A helical minibinder against a 4Fe-4S dicluster protein

The starting design was a 67-residue minibinder that laid two helices against a mostly helical patch of its target, a 4Fe-4S dicluster domain-containing protein from Actinomycetota.

Target sequence: MSANGCSVMITLEFLKGFTKDKMCGKCLPCMLGTERMVDVLERITKGEGEEEDVVLLEEISSHIIDTARCKLGKDAAVFIKDSLSSYKGEYEEHIKEKHCAQKSCEDILNYWINPEKCTSCGACKVVCSEDAIVGDKMIPYLSDNKPYYIKSKKCTNCGKCLAVCEVDAIEIV

Starting design: GKKKRLERKLKYEIRMSIKQTIANIKIIKSVPKMDKKKKKRFKRLLKKNIKNHIREIKRIIREIKNA

Backbone model:
């Protein structure tokens, strides 16, 4: 269901599926290369990619194409190489801008609490394992309760706060 | 015949073994951010893979001698 989504995430999911379910395991360049490419693509989808990562992906895929003994491994590497060339702009977006316009890479997204909707219930702070959410619980009958907010530097984009907010105050920006 | 088929297979196996070994070395060396534990595992797998290539080549040579 993500065929029209982010090309970087689509490529990562394809490669994960290949290494788990379809790779024969008899060809070392395919085994080493695909495992390494998964690691690199995961970093890119988390906003941790660097420009040298695209070069590395191209080099590894070319090595697999040149040396793999099985068609499945060669076809998987061709798919990766085609993705890199056809969607170069999307890779640069994730690497240079740390942004996913298709909003498929949830680990790159930024969470924000809308202060106009927040009721200061504290549920989000309770579930935040990184202590990224700051605020005090609402005191009934006081009109000056302050909304909670998220320290973006501490946030790991896990989404637990979004799941528990009953007033839908948490937004992905 | 059979001997010529085996000789073509030997030539292919030698060529492919060399190509794969070079590619694997490049993959291992081209990953400065690879976890040290994973890099050590890859090097161990490469050594085992080379031994397997040699074993297969020796097996084919014996078949040619027996053909």
């Amino acid at each position: 269901m993500s065929a029209n989504g982010c090309s970087v995430m689509i490529t990562l999911e394809f490669l994960k599926g290949f290494t788990k379910d379809k790779m024969c395991g008899k060809c070392l360049p395919c085994m080493l290369g695909t495992e390494r490419m998964v690691d690199v693509l995961e970093r890119i989808t988390k906003g941790e990619g660097e420009e040298e990562d695209v070069v590395l992906l191209e080099e590894i895929s070319s090595h697999i194409i040149d040396t793999a003994r099985c068609k499945l491994g060669k076809d998987a590497a061709v798919f990766i190489k085609d993705s890199l060339s056809s969607y170069k702009g999307e890779y640069e977006e994730h690497i240079k801008e740390k942004h996913c316009a298709q909003k498929s890479c949830e680990d790159i997204l930024n969470y924000w609490i809308n202060p106009e909707k927040c009721t200061s219930c504290g549920a989000c702070k309770v579930v935040c394992s990184e202590d990224a959410i700051v605020g005090d619980k609402m005191i009934p009958y006081l009109s000056d309760n302050k909304p909670y907010y998220i320290k973006s530097k501490k946030c790991t984009n896990c989404g637990k706060c979004l799941a528990v907010c009953e007033v839908d105050a948490i937004e992905i920006v | 015949g059979k001997k010529k088929r085996l000789e073509r297979k030997l030539k292919y196996e030698i060529r492919m073994s060399i190509k794969q070994t070079i590619a694997n070395i490049k993959i291992i060396k081209s990953v400065p951010k690879m976890d040290k534990k994973k890099k050590k595992r890859f090097k161990r797998l490469l050594k085992k893979n080379i031994k397997n290539h040699i074993r297969e080549i020796k097996r084919i040579i014996r078949e040619i001698k027996n053909a």

The binder's first helix ran from target R69 and T67 past P29 and H63 to L32. The connecting loop lay against target R36, and the second helix covered target L28, L32 and E35. All structures and changes in binding described here were predicted by computation, and none was measured.

The first variant carried I27→S. Binder I27, in the first helix, had rested against target L32, G33 and H63. Computed binding went down sharply, and no reliable bound arrangement emerged. A small polar serine probably could not replace the hydrophobic bulk of isoleucine, and the starting sequence remained the working design.

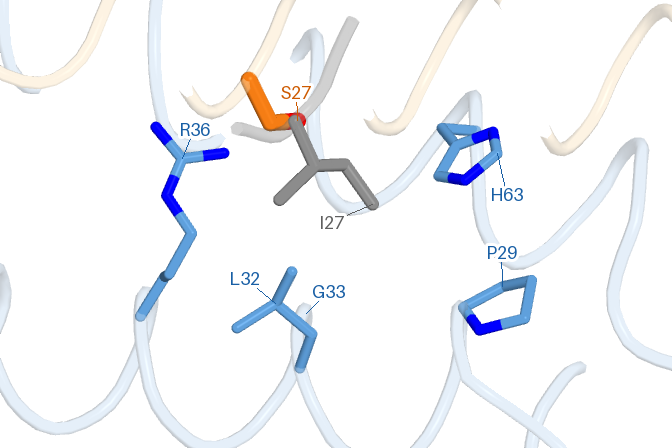
I27→S near target L32, G33 and H63, with the old side chain in gray, the new one in orange and target residues in blue. The close-ups each come from a single predicted structure, whose polar contacts are dashed; the text goes by what most predictions agree on, which may be fewer bonds.

F42→D changed a second-helix residue whose ring lay against target L32 and E35. This variant ranked far better and became the working design. The aspartate still touched L32 but sat near the like charge of E35, so its own contacts did not explain the gain. Elsewhere, binder S30 formed hydrogen bonds to target R36 and met target L56, while binder V31 left R36 and binder K33 moved away from both an attraction to target E50 and a repulsion from target R43. Removing the ring may have let the binder settle differently.

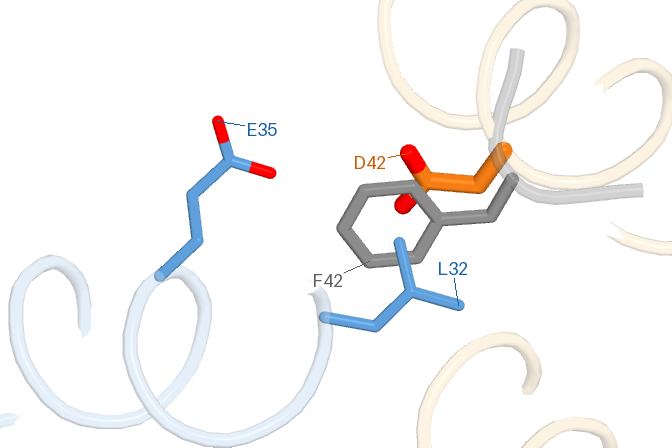
F42→D beside target L32 and E35.

N24→S shortened a first-helix side chain that touched target L28, P29 and L32. Computed binding went up, and the mutation was carried forward alongside D42. Serine kept only the contact with L28, but binder A23 and I27 now reached target P29. A smaller residue plausibly let the helix nestle against the proline.

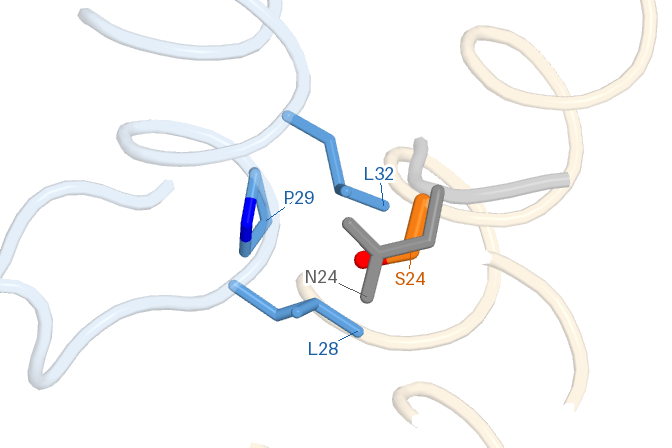
N24→S with target L28, P29 and L32.

I60→L altered the binder's own I60, a second-helix residue with no consistent target contact. The ranking was essentially unchanged, and the mutation was not kept. Leucine also stayed clear of the target, as might be expected of a conservative exchange outside the interface.

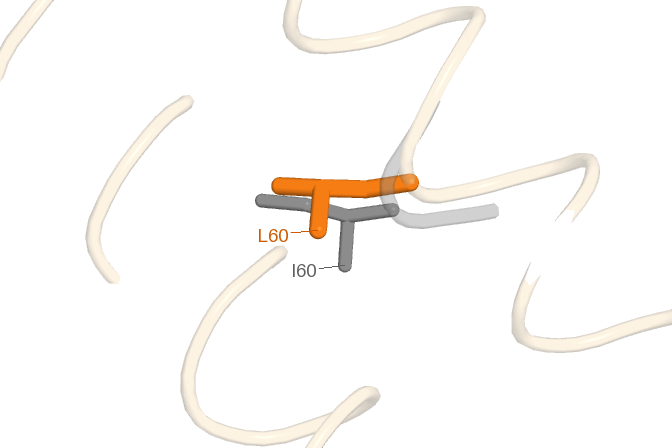
I60→L in the binder, with no target residue near enough to show.

I27→Y was made where the isoleucine now sat among target P29, L32, G33 and I60. The variant ranked far worse. Tyrosine retained those neighbors, added target H63 and formed a hydrogen bond to the backbone of target I60, while binder S30 lost target L56. The ring may have been too large for the hollow, disturbing the fit despite its added contacts.

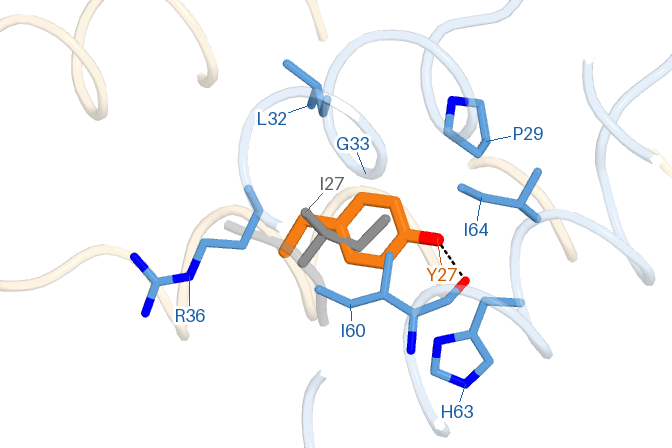
I27→Y among target P29, L32, G33, I60 and H63.

A23→F replaced a first-helix methyl group that lay against target P29 and H63. Computed binding fell steeply. Phenylalanine touched only H63, and binder K26 lost its contact with that histidine. Binder I27 also slipped off target P29 and I60 and met R36 instead. The ring probably acted as a wedge where the helix needed to lie close.

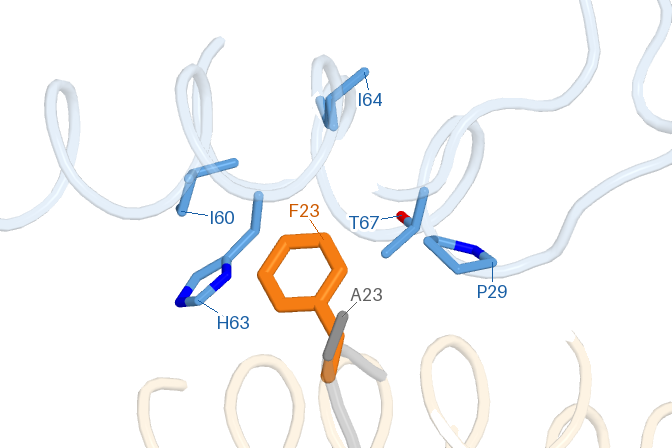
A23→F with target P29, I60 and H63.

S30→E came at the end of the first helix, where serine hydrogen-bonded to target R36 through both side chain and backbone and touched target L56. The variant ranked worse. Glutamate kept the L56 contact and binder V31 returned to R36, but the hydrogen bonds were gone. Instead of pairing with the arginine, the new carboxylate lay near target E59. Lost bonds and charge repulsion probably both contributed.

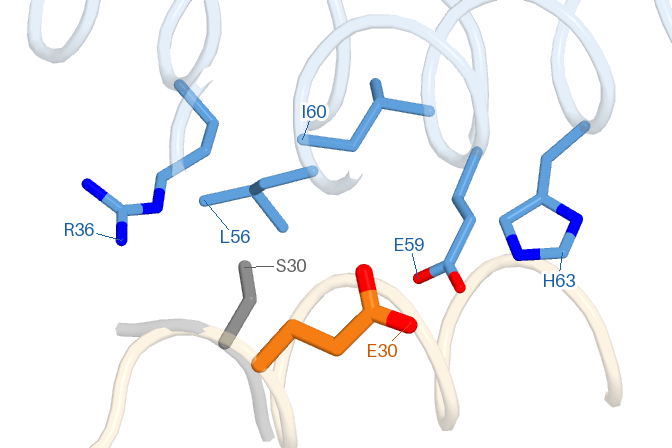
S30→E near target R36, L56 and E59.

I27→A trimmed the side chain seated among target P29, L32, G33 and I60. Computed binding went down by a large margin. Alanine reached only L32, and a new contact between binder P32 and target R36 did not compensate. Together with the serine and tyrosine variants, this suggested that the site needed a hydrophobic side chain of about isoleucine's size.

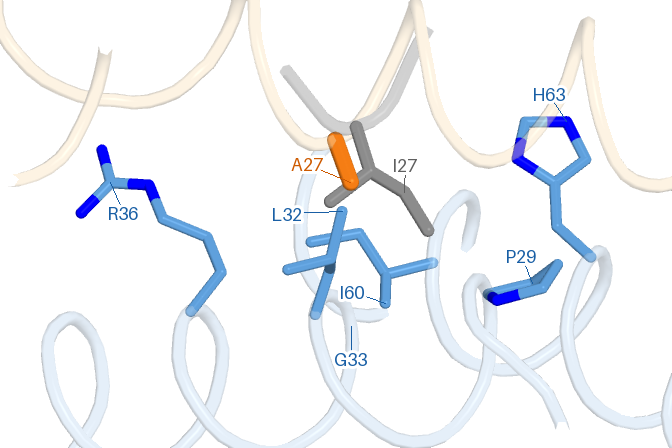
I27→A with target P29, L32, G33 and I60.

Y12→E changed a first-helix tyrosine that only grazed target R69. Computed binding held level, and the working design stayed as it was. Glutamate made no lasting target contact, so the opposite charges evidently did not form a steady pair.

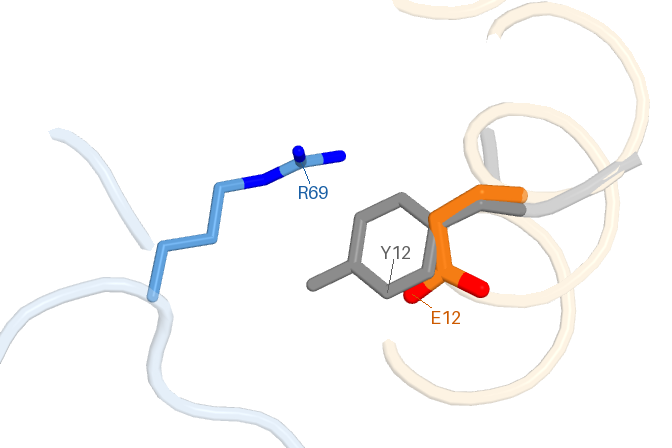
Y12→E near target R69.

Q20→H replaced a first-helix glutamine that lay against target P29 and T67 and hydrogen-bonded to the T67 backbone. The variant ranked about the same and was not adopted. Histidine preserved these interactions and added target C27, while binder K19 gained a salt bridge to target D66. Either side chain appeared able to combine packing with a hydrogen bond, and the extra contacts brought no evident benefit.

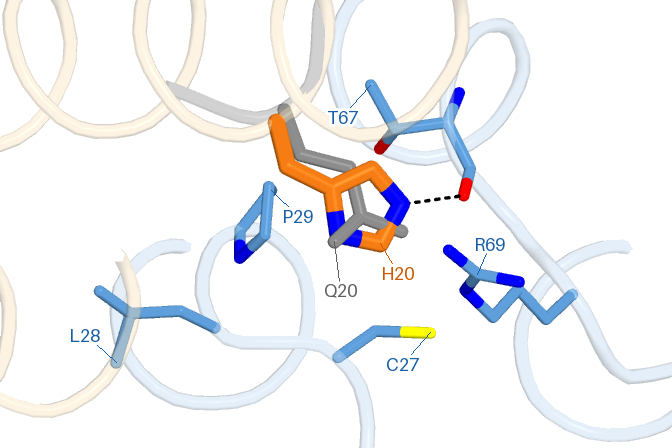
Q20→H with target C27, P29 and T67.

Y12→R put a positive charge in place of the tyrosine that brushed target R69. The ranking did not move appreciably. The new arginine had no regular contact with the target and presumably could stay far enough from R69 to avoid repulsion.

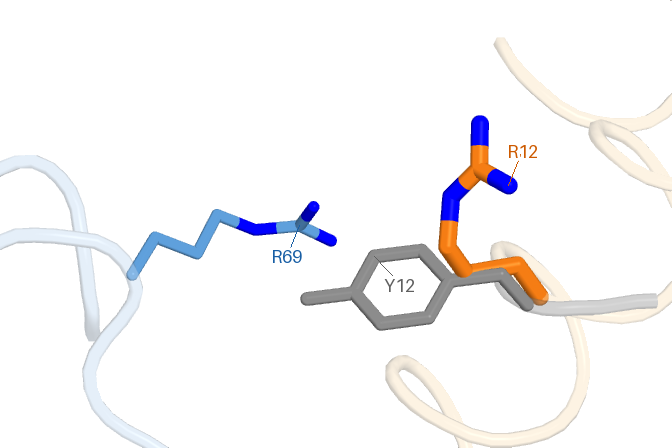
Y12→R near target R69.

Y12→T exchanged the same ring, at the fringe of target R69, for a short polar side chain. Computed binding was again much the same, and tyrosine stayed. Threonine made no steady contact either. With acidic, basic and neutral replacements all tolerated, this position seemed to contribute little.

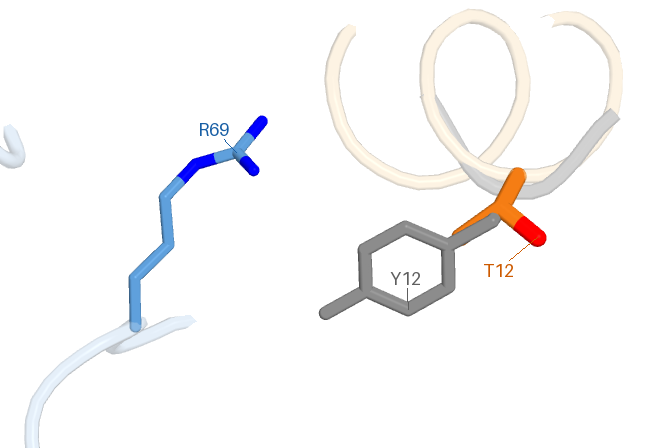
Y12→T near target R69.

L46→A shortened a second-helix leucine that packed against target L28. The variant ranked level with the working design and was set aside. Alanine scarcely reached L28, and binder P32 picked up target R36. The leucine contact was apparently dispensable, perhaps because binder S24 and N49 also covered L28.

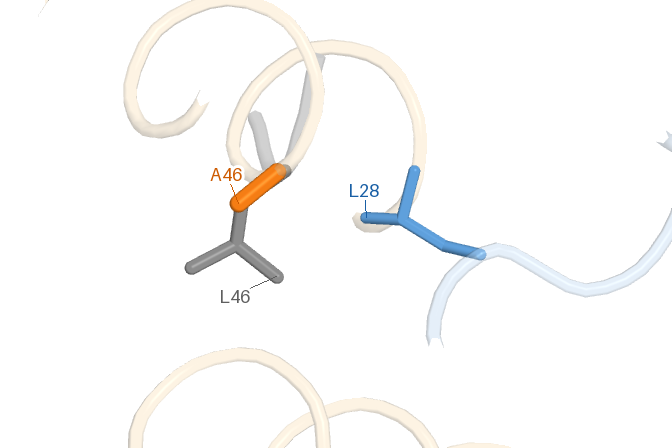
L46→A beside target L28.

K48→L removed a charge from a second-helix position with no persistent target contact. Computed binding showed no real change, so lysine was retained. Leucine did not engage the target either, which left its hydrophobic surface with no partner there.

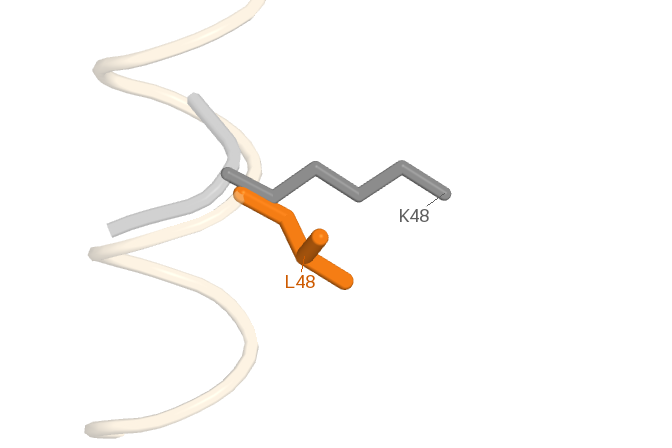
K48→L, with no target residue near enough to show.

L45→F enlarged a second-helix residue that now only skimmed target L28, M31 and L32. The ranking stayed about where it was, and leucine remained. Phenylalanine settled against M31. This edge of the site seemed to have room for a ring without rewarding one.

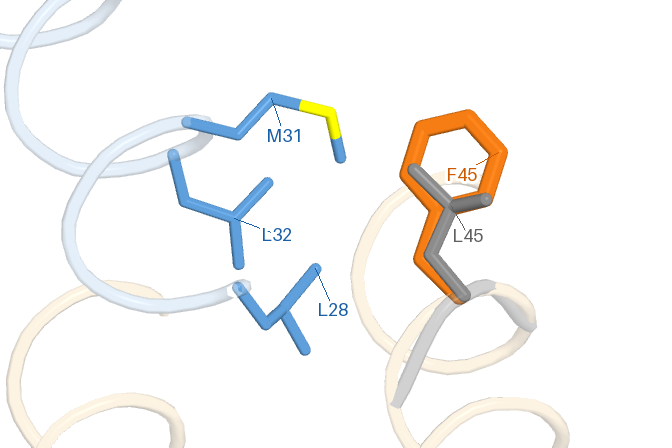
L45→F with target L28, M31 and L32.

N49→S shortened another second-helix neighbor of target L28. Computed binding was practically unaltered, and the mutation was not carried forward. Serine still touched L28, suggesting that the asparagine's amide supplied nothing essential.

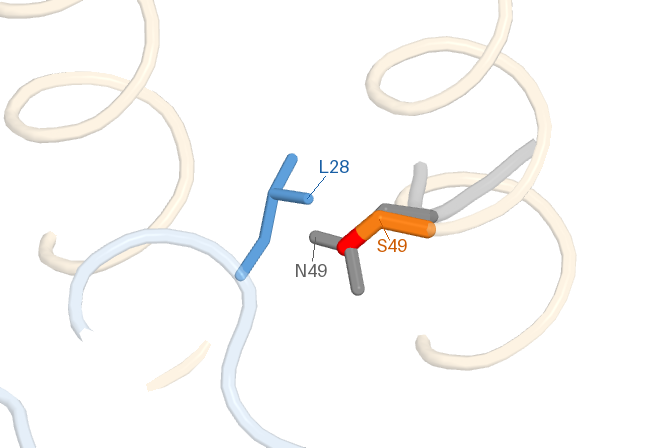
N49→S beside target L28.

M16→N replaced a first-helix methionine that rested on target T67. The variant ranked on a par with the working design, which stayed in place. Asparagine formed hydrogen bonds to the T67 backbone and to target R69. These may simply have offset the lost packing, since polar groups must give up bonds to water to bond with each other.

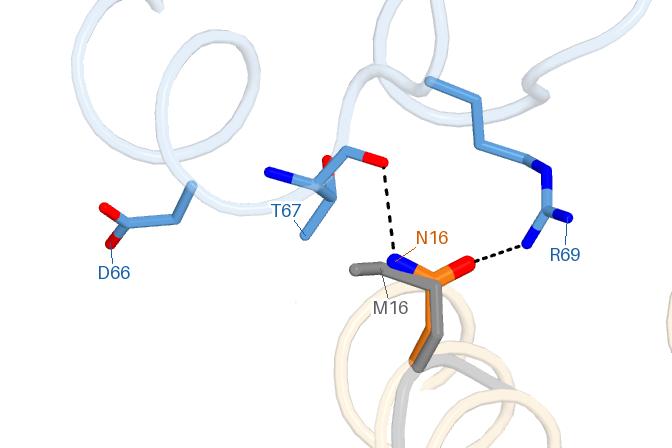
M16→N with target T67 and R69.

The best design overall was therefore the starting sequence with F42→D + N24→S. It ranked far better than the start, and its interface was predicted with confidence.

Final design: GKKKRLERKLKYEIRMSIKQTIASIKIIKSVPKMDKKKKKRDKRLLKKNIKNHIREIKRIIREIKNA

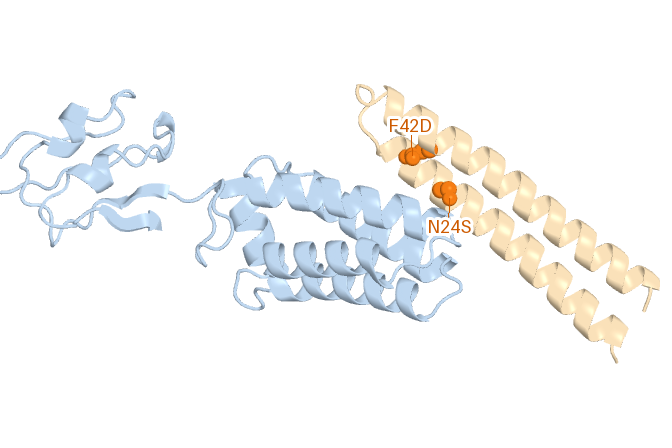
The final complex, with the target in pale blue, the binder in pale orange and the side chains changed by F42→D + N24→S as orange spheres.

For this target, the predictions favored a first helix lying close against P29 and its neighbors. Binder position 27 was best served by the medium-sized hydrophobic isoleucine, seated among target P29, L32, G33 and I60. Small side chains were preferred beside it, with alanine at binder position 23 facing target P29 and H63, and serine at 24 facing target L28. Serine at binder position 30 supplied hydrogen bonds to target R36. On the second helix, aspartate was strongly favored over phenylalanine at position 42, although the benefit may have come from lost bulk and not from charge.

Around this core, binder position 20 accepted glutamine or histidine, each bonding to the backbone of target T67. Salt bridges from binder E13 to target R69, and from binder K38 and R41 to target E35, persisted but were never tested by mutation. Binder positions 12, 16, 45, 46, 48, 49 and 60 tolerated the replacements tried without a computed gain. The changes to avoid, according to the predictions, were an aromatic ring at binder position 23 or 27, a small residue at 27, and a glutamate at 30, close to target E59.